# Substitutions in a nanobody against a DUF3168 domain-containing protein

The target was a DUF3168 domain-containing protein, with this sequence: MANANDWATDLENTVTALVKAKTLTQLKKTYPKIAITNEGENSGQAVFPTVYIHLLSPAEQGQTLDGQTINALLATFQVDVTTNTSKSDCRKVMAVITDTFKKMRFQGNAIPEFSISNKVHKSTARFRRMIAANDRLM

The starting nanobody, numbered sequentially along its chain, was: QVQLVESGGGLVQPGGSLRLSCVDSRSTSSYVLENWYRQAPGKERELVAALSKNGFTFYADSVKGRFTISRDNAKNTVYLQMRDLKPEDTAVYYCNLISSSGKAEDPWGQGTQVTVSS

The two are predicted to dock like this:
């Protein structure tokens, strides 16, 4: 129902905005054109570096009678960092993002995935945490 | 152009309280997080508190339990209630609105000075 989708959308927007609030000033010192976003398409213009954050389908935790009540969710965020310069820049940006998610009490993968396609370097990591309604993301 | 206006700063003794206000005159729905930052002389700006439209909050460890962020939708105003103020809280305080969009940095308010000294 719309309540579960609205909650997930709100959580994704909030985590994305909080990551921006904690990191953009630092990252723009080195990467003035960096974008951090949860809008998932290449919107016609490639911006580099880009940090794409999106919520994967959360696994429900707790009981629901009709699918409308959610007590807590295991939330998994996927983060893709893309650069058009180097693998090193991709890793440096991902390291800042990873530290930020850990400070928000997310557990991350041990090793981010890495790939190259069409001179674009991409790193992908996943971060997960149990989140209750109205949770403080401290 | 839309502007953020901070107010409520001042000189206060240690242990005192202040409530900062930020009037948000922006009309765009793209903002999802309302923040308070502070900057002490010679230091980097740091995030102090954040409030999402859904009630998610964040507080820096240094202010946790002493500061409360809130919003009055009728007044289009974000508050930072500061209690048990300490000299290390002395800084210029800024409010800021953040969107999930990555295309442009969100604008800063003008700031309000908070000075904690005896």
């Amino acid at each position: 129902m719309a309540n579960a989708n609205d909650w997930a959308t709100d959580l994704e927007n909030t985590v994305t905005a909080l990551v921006k609030a904690k990191t953009l000033t630092q990252l723009k010192k080195t990467y003035p054109k960096i974008a951090i976003t949860n809008e998932g398409e290449n919107s016609g213009q490639a911006v580099f570096p880009t940090v794409y954050i999106h919520l994967l389908s959360p696994a429900e935790q707790g009981q629901t009678l009709d699918g409308q009540t959610i007590n807590a969710l295991l939330a998994t965020f996927q983060v893709d960092v893309t650069t058009n310069t180097s693998k090193s820049d991709c890793r440096k940006v991902m390291a800042v993002i990873t530290d930020t998610f850990k400070k928000m009490r997310f557990q991350g993968n041990a090793i981010p995935e890495f790939s190259i396609s069409n001179k674009v370097h991409k790193s992908t990591a996943r971060f997960r945490r149990m989140i209750a309604a109205n949770d403080r993301l401290m | 152009q839309v502007q953020l206006v901070e107010s409520g700063g001042g000189l206060v003794q240690p242990g005192g309280s202040l409530r900062l206000s930020c009037v948000d005159s922006r009309s765009t729905s793209s903002y999802v997080l309302e923040n308070w930052y502070r900057q002490a002389p010679g230091k980097e700006r740091e995030l102090v508190a954040a409030l999402s439209k859904n009630g998610f909050t964040f507080y820096a460890d240094s202010v946790k339990g002493r500061f409360t962020i809130s919003r009055d939708n009728a007044k289009n105003t974000v508050y930072l209630q500061m209690r048990d103020l300490k000299p290390e809280d002395t800084a210029v305080y800024y409010c800021n609105l953040i969107s999930s969009s990555g295309k442009a940095e969100d604008p800063w308010g003008q700031g309000t000075q908070v000075t904690v000294s005896s």

All structures and binding outcomes described here were predicted computationally rather than measured.

1. With L33S+F56L, the predicted complex seemed far more loosely bound than the starting one. The binder's Leu33, in CDR1, had rested on target Ala17 and Leu18, while its Phe56, in CDR2, had covered target Leu11, Thr14, Asp135 and Leu137. The new design could not be placed reliably on the target. Loss of hydrophobic surface was a plausible cause, although neither substitution could be blamed separately. The starting design remained the current lead.

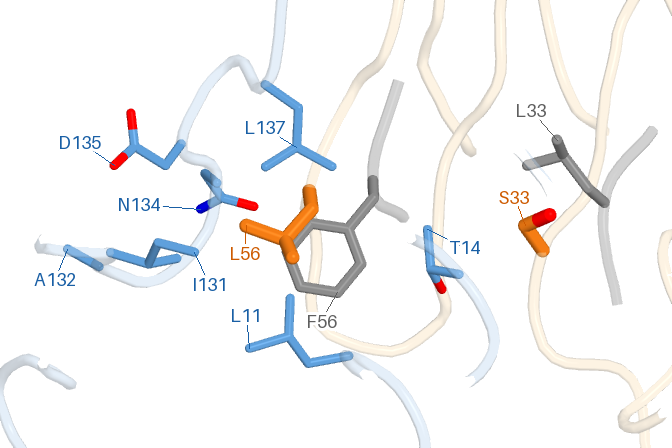
L33S+F56L is shown with target residues including Leu11, Thr14 and Leu137, with old side chains gray, new ones orange and the target blue. Dashes in these pictures mark polar contacts in a single prediction; a bond that most other predictions lack is treated as absent in the text.

2. Should the binder carry G102R, its affinity was predicted to hold about steady. Gly102, in CDR3, had only grazed target Lys20 and Ala35 to Thr37, and arginine merely brushed target Ala35 and Glu39, forming no salt bridge. A backbone hydrogen bond between binder Thr57 and target Leu137 disappeared. The substitution was not kept.

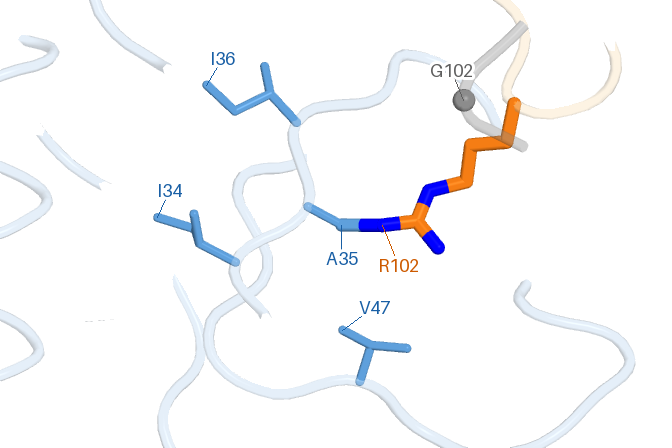
G102R is shown near target Ile34, Ala35, Ile36 and Val47, with the old binder laid onto the new pose.

3. For N54S+S100P, predicted binding was higher. In CDR2, Ser54 preserved the hydrogen bond that asparagine had made to target Asp10. In CDR3, where Ser100 had scarcely reached the target, proline packed against target Asn13, Thr16 and Asn38 and formed a backbone hydrogen bond with the last. Binder Ser101 and Gly102 gained hydrogen bonds to target Glu39 and Thr37, respectively, and binder Asp106 gained a salt bridge to target Lys20. Proline restricts the backbone and may have held the loop in a suitable shape, though its effect was not isolated. This design became the current lead.

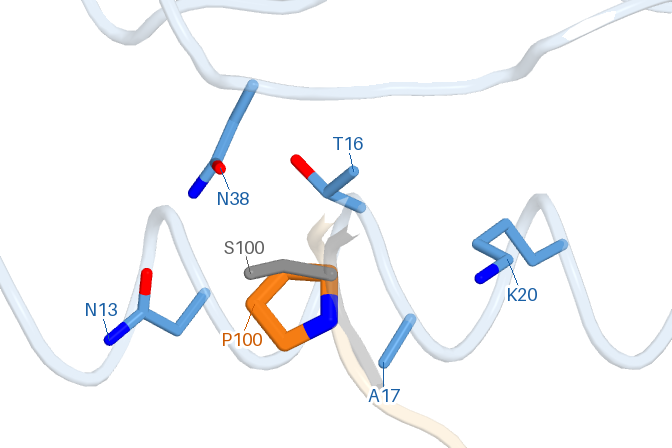
S100P is shown with target Asn13, Thr16, Ala17, Lys20 and Asn38.

4. With S52K applied, binding was expected to be greatly reduced. The small Ser52 of CDR2 had sat against target Thr14, and the lysine design had no dependable bound arrangement. A long, charged side chain probably could not be accommodated so close to the target helix. Ser52 was retained.

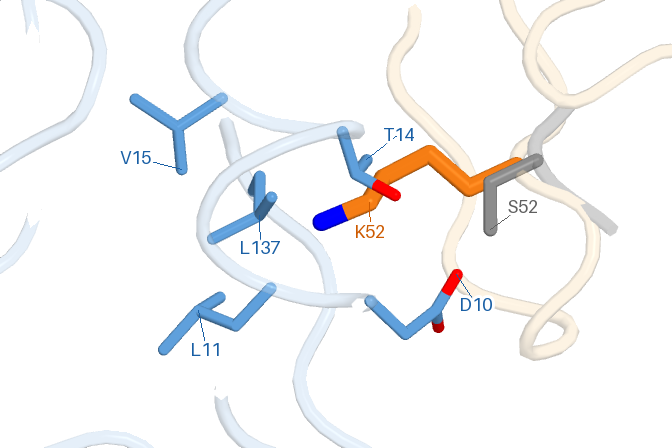
S52K is shown near target Asp10, Leu11, Thr14 and Leu137, with the variant laid onto the earlier design's pose.

5. With S54I, the modelled complex seemed about as tightly bound. Isoleucine exchanged the serine's hydrogen bond to target Asp10 for packing against the same residue. Binder Phe56 lost contact with target Trp7, and binder Thr57 lost its backbone bond to target Leu137. The hydrogen bond at position 54 thus appeared replaceable, but the current lead stood.

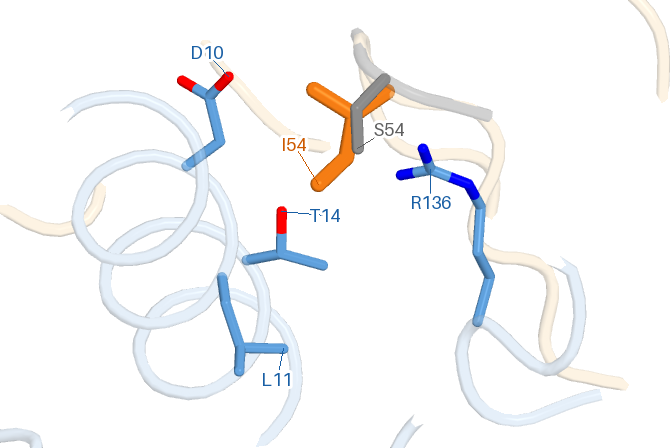
S54I is shown with target Asp10, Leu11, Thr14 and Arg136.

6. Should the binder carry L33P+I98Y, its affinity was predicted to fall. Proline made no lasting contact where Leu33 had met target Ala17 and Leu18. In CDR3, Ile98 had covered target Ala17, Lys20 and Ala21, whereas tyrosine lay against target Thr14 and Ala17. CDR2 gained hydrogen bonds to target Asp10 and Asp135, but binder Val32 left target Asn13 and framework Tyr37 left target Ala21. The extra polar contacts apparently did not compensate for disturbed packing along the helix. Both substitutions were dropped.

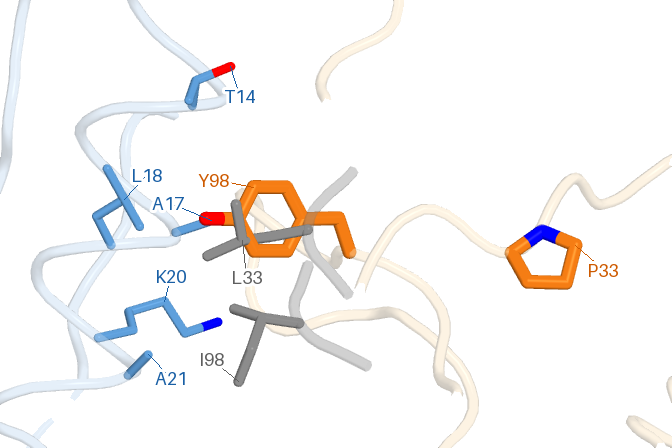
L33P+I98Y is shown with target Thr14, Ala17, Leu18, Lys20 and Ala21.

7. For F56M, computed binding was higher. In the current lead, the phenylalanine had touched target Trp7, Leu11, Thr14 and Leu137, and methionine kept only the last two. Binder Phe58 traded target Lys22 for Thr14, while binder Ser52 lost its packing on target Thr14 and binder Thr57 its bond to target Leu137. Flexible methionine may have let the neighbouring ring settle better, but the contacts alone did not explain the gain. F56M was carried forward.

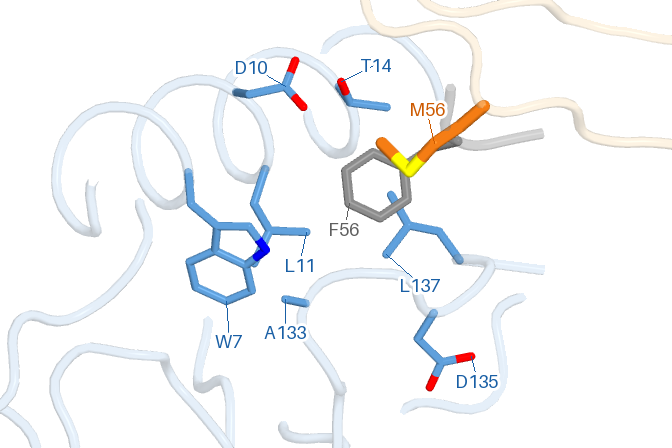
F56M is shown with target residues including Trp7, Leu11, Thr14 and Leu137.

8. With Y59I+I98L applied, binding was expected to be reduced. Position 59, in CDR2, only skimmed target Met138 with either side chain. Leucine at 98 met the same target residues as isoleucine (Ala17, Lys20 and Ala21), and binder Ser52 regained target Thr14. These contacts offered no clear reason for the decline, and the pair was discarded.

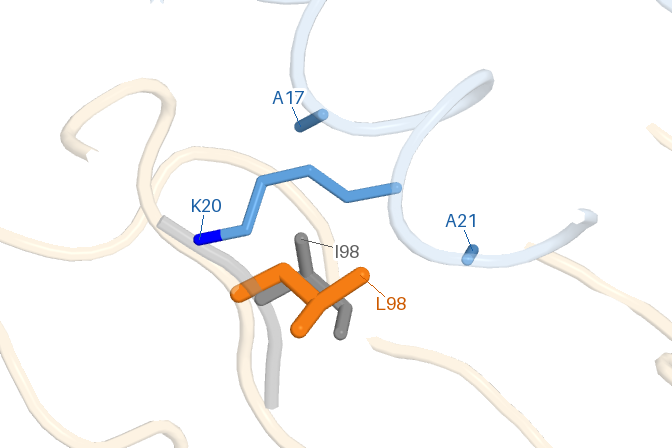
I98L is shown with target Ala17, Lys20 and Ala21.

9. With N35D+D106Y, the predicted complex seemed much more loosely bound. Asn35, in CDR1, had lain just within reach of target Ala21, and Asp106, in CDR3, had paired with target Lys20. No trustworthy pose emerged. Tyrosine cannot form that salt bridge, and Asp35 may have brought an unpaired charge near a nonpolar surface, so either could have contributed. Neither was kept.

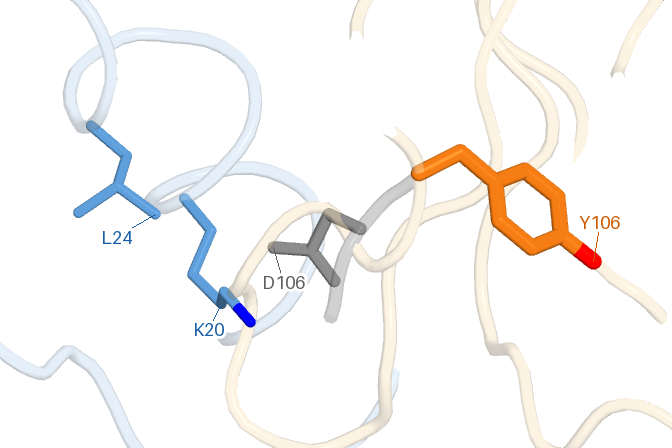
D106Y is shown near target Lys20 and Leu24, with the variant laid onto the earlier design's pose.

10. Should the binder carry G102A+A104V, its affinity was predicted to rise. Gly102 had made a backbone hydrogen bond to target Thr37, whereas alanine packed against target Ala35 in the same strand. Position 104, also in CDR3, had no persistent target contact before or after. The added methyl group at 102 may have suited the strand, although an indirect effect of valine on the loop could not be excluded. Both substitutions entered the current lead.

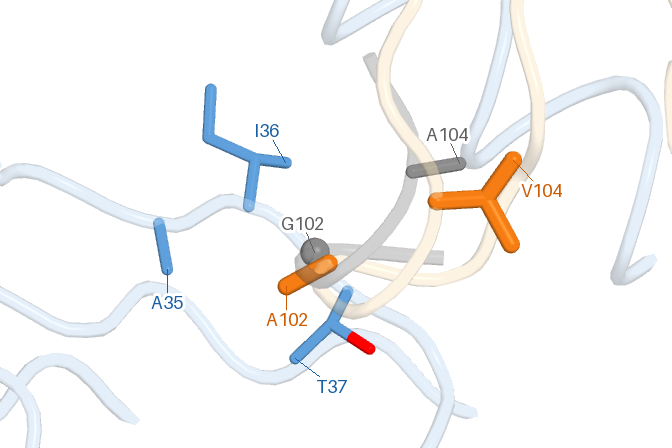
G102A+A104V is shown with target Ala35, Ile36 and Thr37.

11. For F58W+I98E, predicted binding was far lower. Phe58, in CDR2, had spanned target Thr14, Leu18 and Leu137, but the larger tryptophan lay against target Leu18 and Lys22. Glutamate at 98 kept the isoleucine's partners, bringing a charge beside target Ala17 and Ala21. Binder Tyr37 and Met56 lost their packing on target Ala21 and Thr14, respectively. Either the bulk or the charge might have been responsible, and the current lead was unchanged.

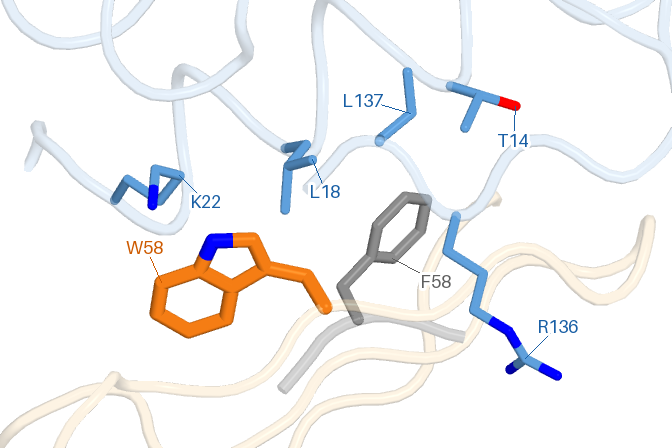
F58W is shown with target Thr14, Leu18, Lys22, Arg136 and Leu137.

12. With L33Y applied, modelled binding was sharply reduced. Tyrosine retained the leucine's contacts with target Ala17 and Leu18 and added target Thr14, while binder Ser101 gained packing on target Glu39. The added contacts did not account for the loss. Perhaps a rigid ring with a polar hydroxyl fitted this nonpolar patch poorly. Leu33 stayed.

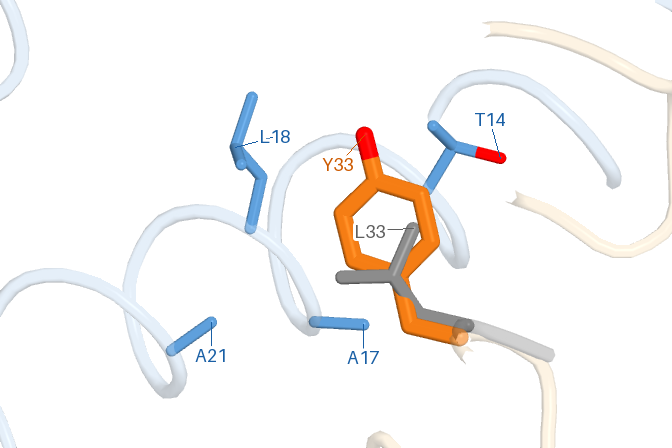
L33Y is shown with target Thr14, Ala17, Leu18 and Ala21.

13. With F58W+P100S, the computed complex seemed far more loosely bound. Tryptophan again gave up target Thr14 and Leu137 for Lys22. Serine at 100 kept the backbone bonds to target Thr37 and Asn38 and added hydrogen bonds to target Asn13 and Asn38, but no longer packed on the latter. Framework Glu44 gained packing on target Lys29. A displaced ring, a more flexible CDR3, or both could have caused the decline. The pair was set aside.

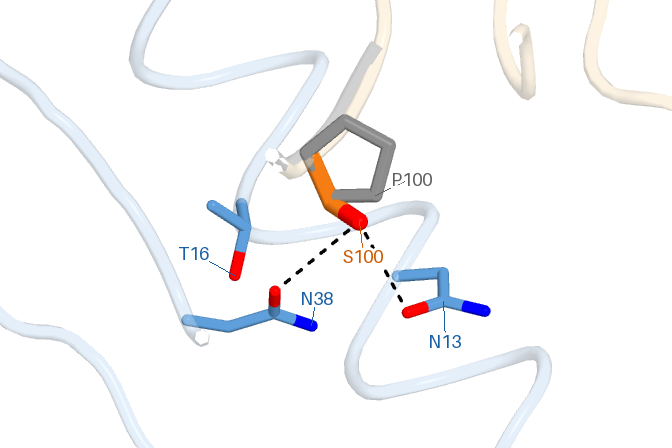
P100S is shown with target Asn13, Thr16 and Asn38.

14. Should the binder carry I98E+K103R, its affinity was predicted to fall steeply. Glutamate formed a salt bridge with target Lys20 but, of the isoleucine's packing, preserved only that on target Ala17. In CDR3, Lys103 had leaned on target Ser43, which arginine hardly reached. Binder Tyr59 gained contact with target Arg136. Lost packing at either substituted position may have outweighed these gains, and neither substitution was adopted.

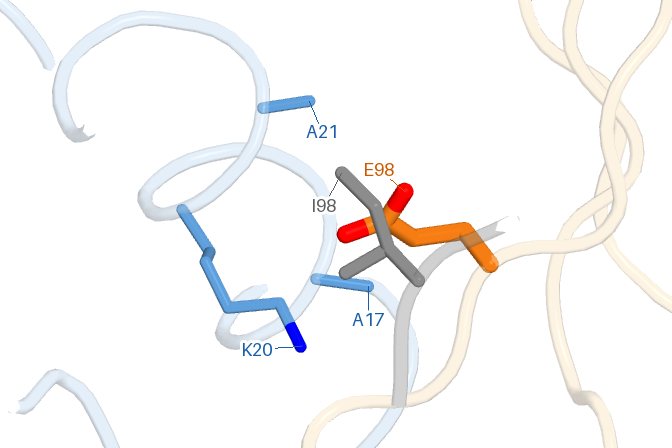
I98E is shown with target Ala17, Lys20 and Ala21.

15. For P100S+A102S, predicted binding was much lower. Serine at 100 hydrogen-bonded to target Asn13 and Asn38, but packed only on target Thr16 and lacked the proline's backbone bonds to target Thr37 and Asn38. Serine at 102 made only glancing contact with the target strand, where alanine had rested on Ala35. Together, the serines appeared to loosen the fit of CDR3. The current lead was retained.

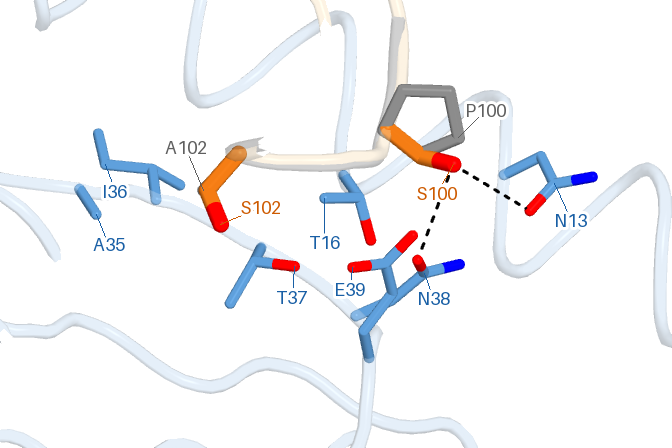
P100S+A102S is shown with target Asn13, Thr16 and Ala35 through Glu39.

16. With I98E applied alone, binding was expected to be greatly reduced. Glutamate again touched target Ala17 and formed a salt bridge with target Lys20, giving up packing on Lys20 and Ala21. Packing was also lost between binder Tyr37, Met56 and Pro100 and target Ala21, Thr14 and Asn13, respectively, although binder Leu33 reached target Thr14 and binder Met56 reached target Leu11. The salt bridge seemed a poor replacement for hydrophobic cover of the helix. I98E was rejected, and it could by itself have explained the losses in designs 11 and 14.

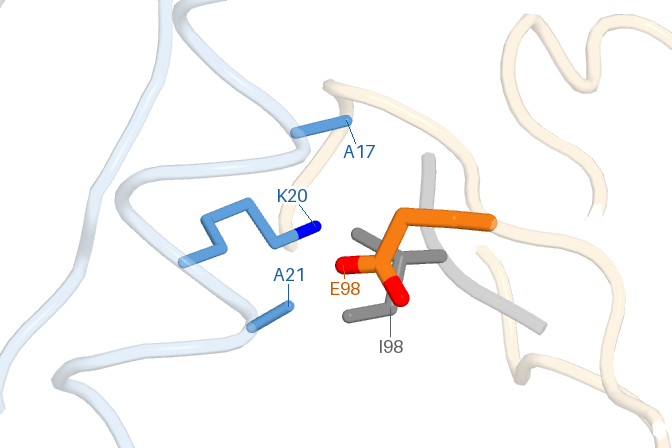
The single substitution I98E is shown with target Ala17, Lys20 and Ala21.

The best design overall was design 10, carrying N54S+F56M+S100P+G102A+A104V. It was predicted to bind far better than the starting nanobody, with moderate confidence in its modelled interface. Its sequence was: QVQLVESGGGLVQPGGSLRLSCVDSRSTSSYVLENWYRQAPGKERELVAALSKSGMTFYADSVKGRFTISRDNAKNTVYLQMRDLKPEDTAVYYCNLISPSAKVEDPWGQGTQVTVSS

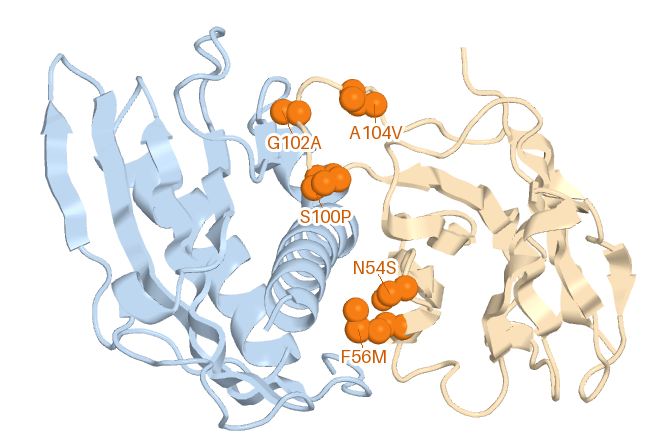
The whole final complex is shown with the target pale blue, the binder pale orange and the side chains that differ from the start as orange spheres.

For this target, the predictions favored nonpolar side chains of moderate size along the helical face from Thr14 to Ala21. The binder supplied Leu33, Met56, Phe58 and Ile98, supported by framework Tyr37 and Leu47. They also favored a CDR3 fitted against target Asn13, Thr16 and Ala35 to Glu39, with proline at 100 and alanine at 102, although each arrived with a second substitution. Polar contacts surrounded this core: binder Asp106 and Glu44 paired with target Lys20 and Lys29, respectively, and binder Ser101 bonded to target Glu39. Binder position 54 tolerated either serine or isoleucine.

The predictions most clearly disfavored lysine at binder position 52, tyrosine at 33 and glutamate at 98. Paired substitutions cautioned, less directly, against tryptophan at 58, serine at 100, serine or proline at 33, and removal of Asp106. Overall, they favored a close nonpolar fit to the helix over extra contacts gained through bulk or charge.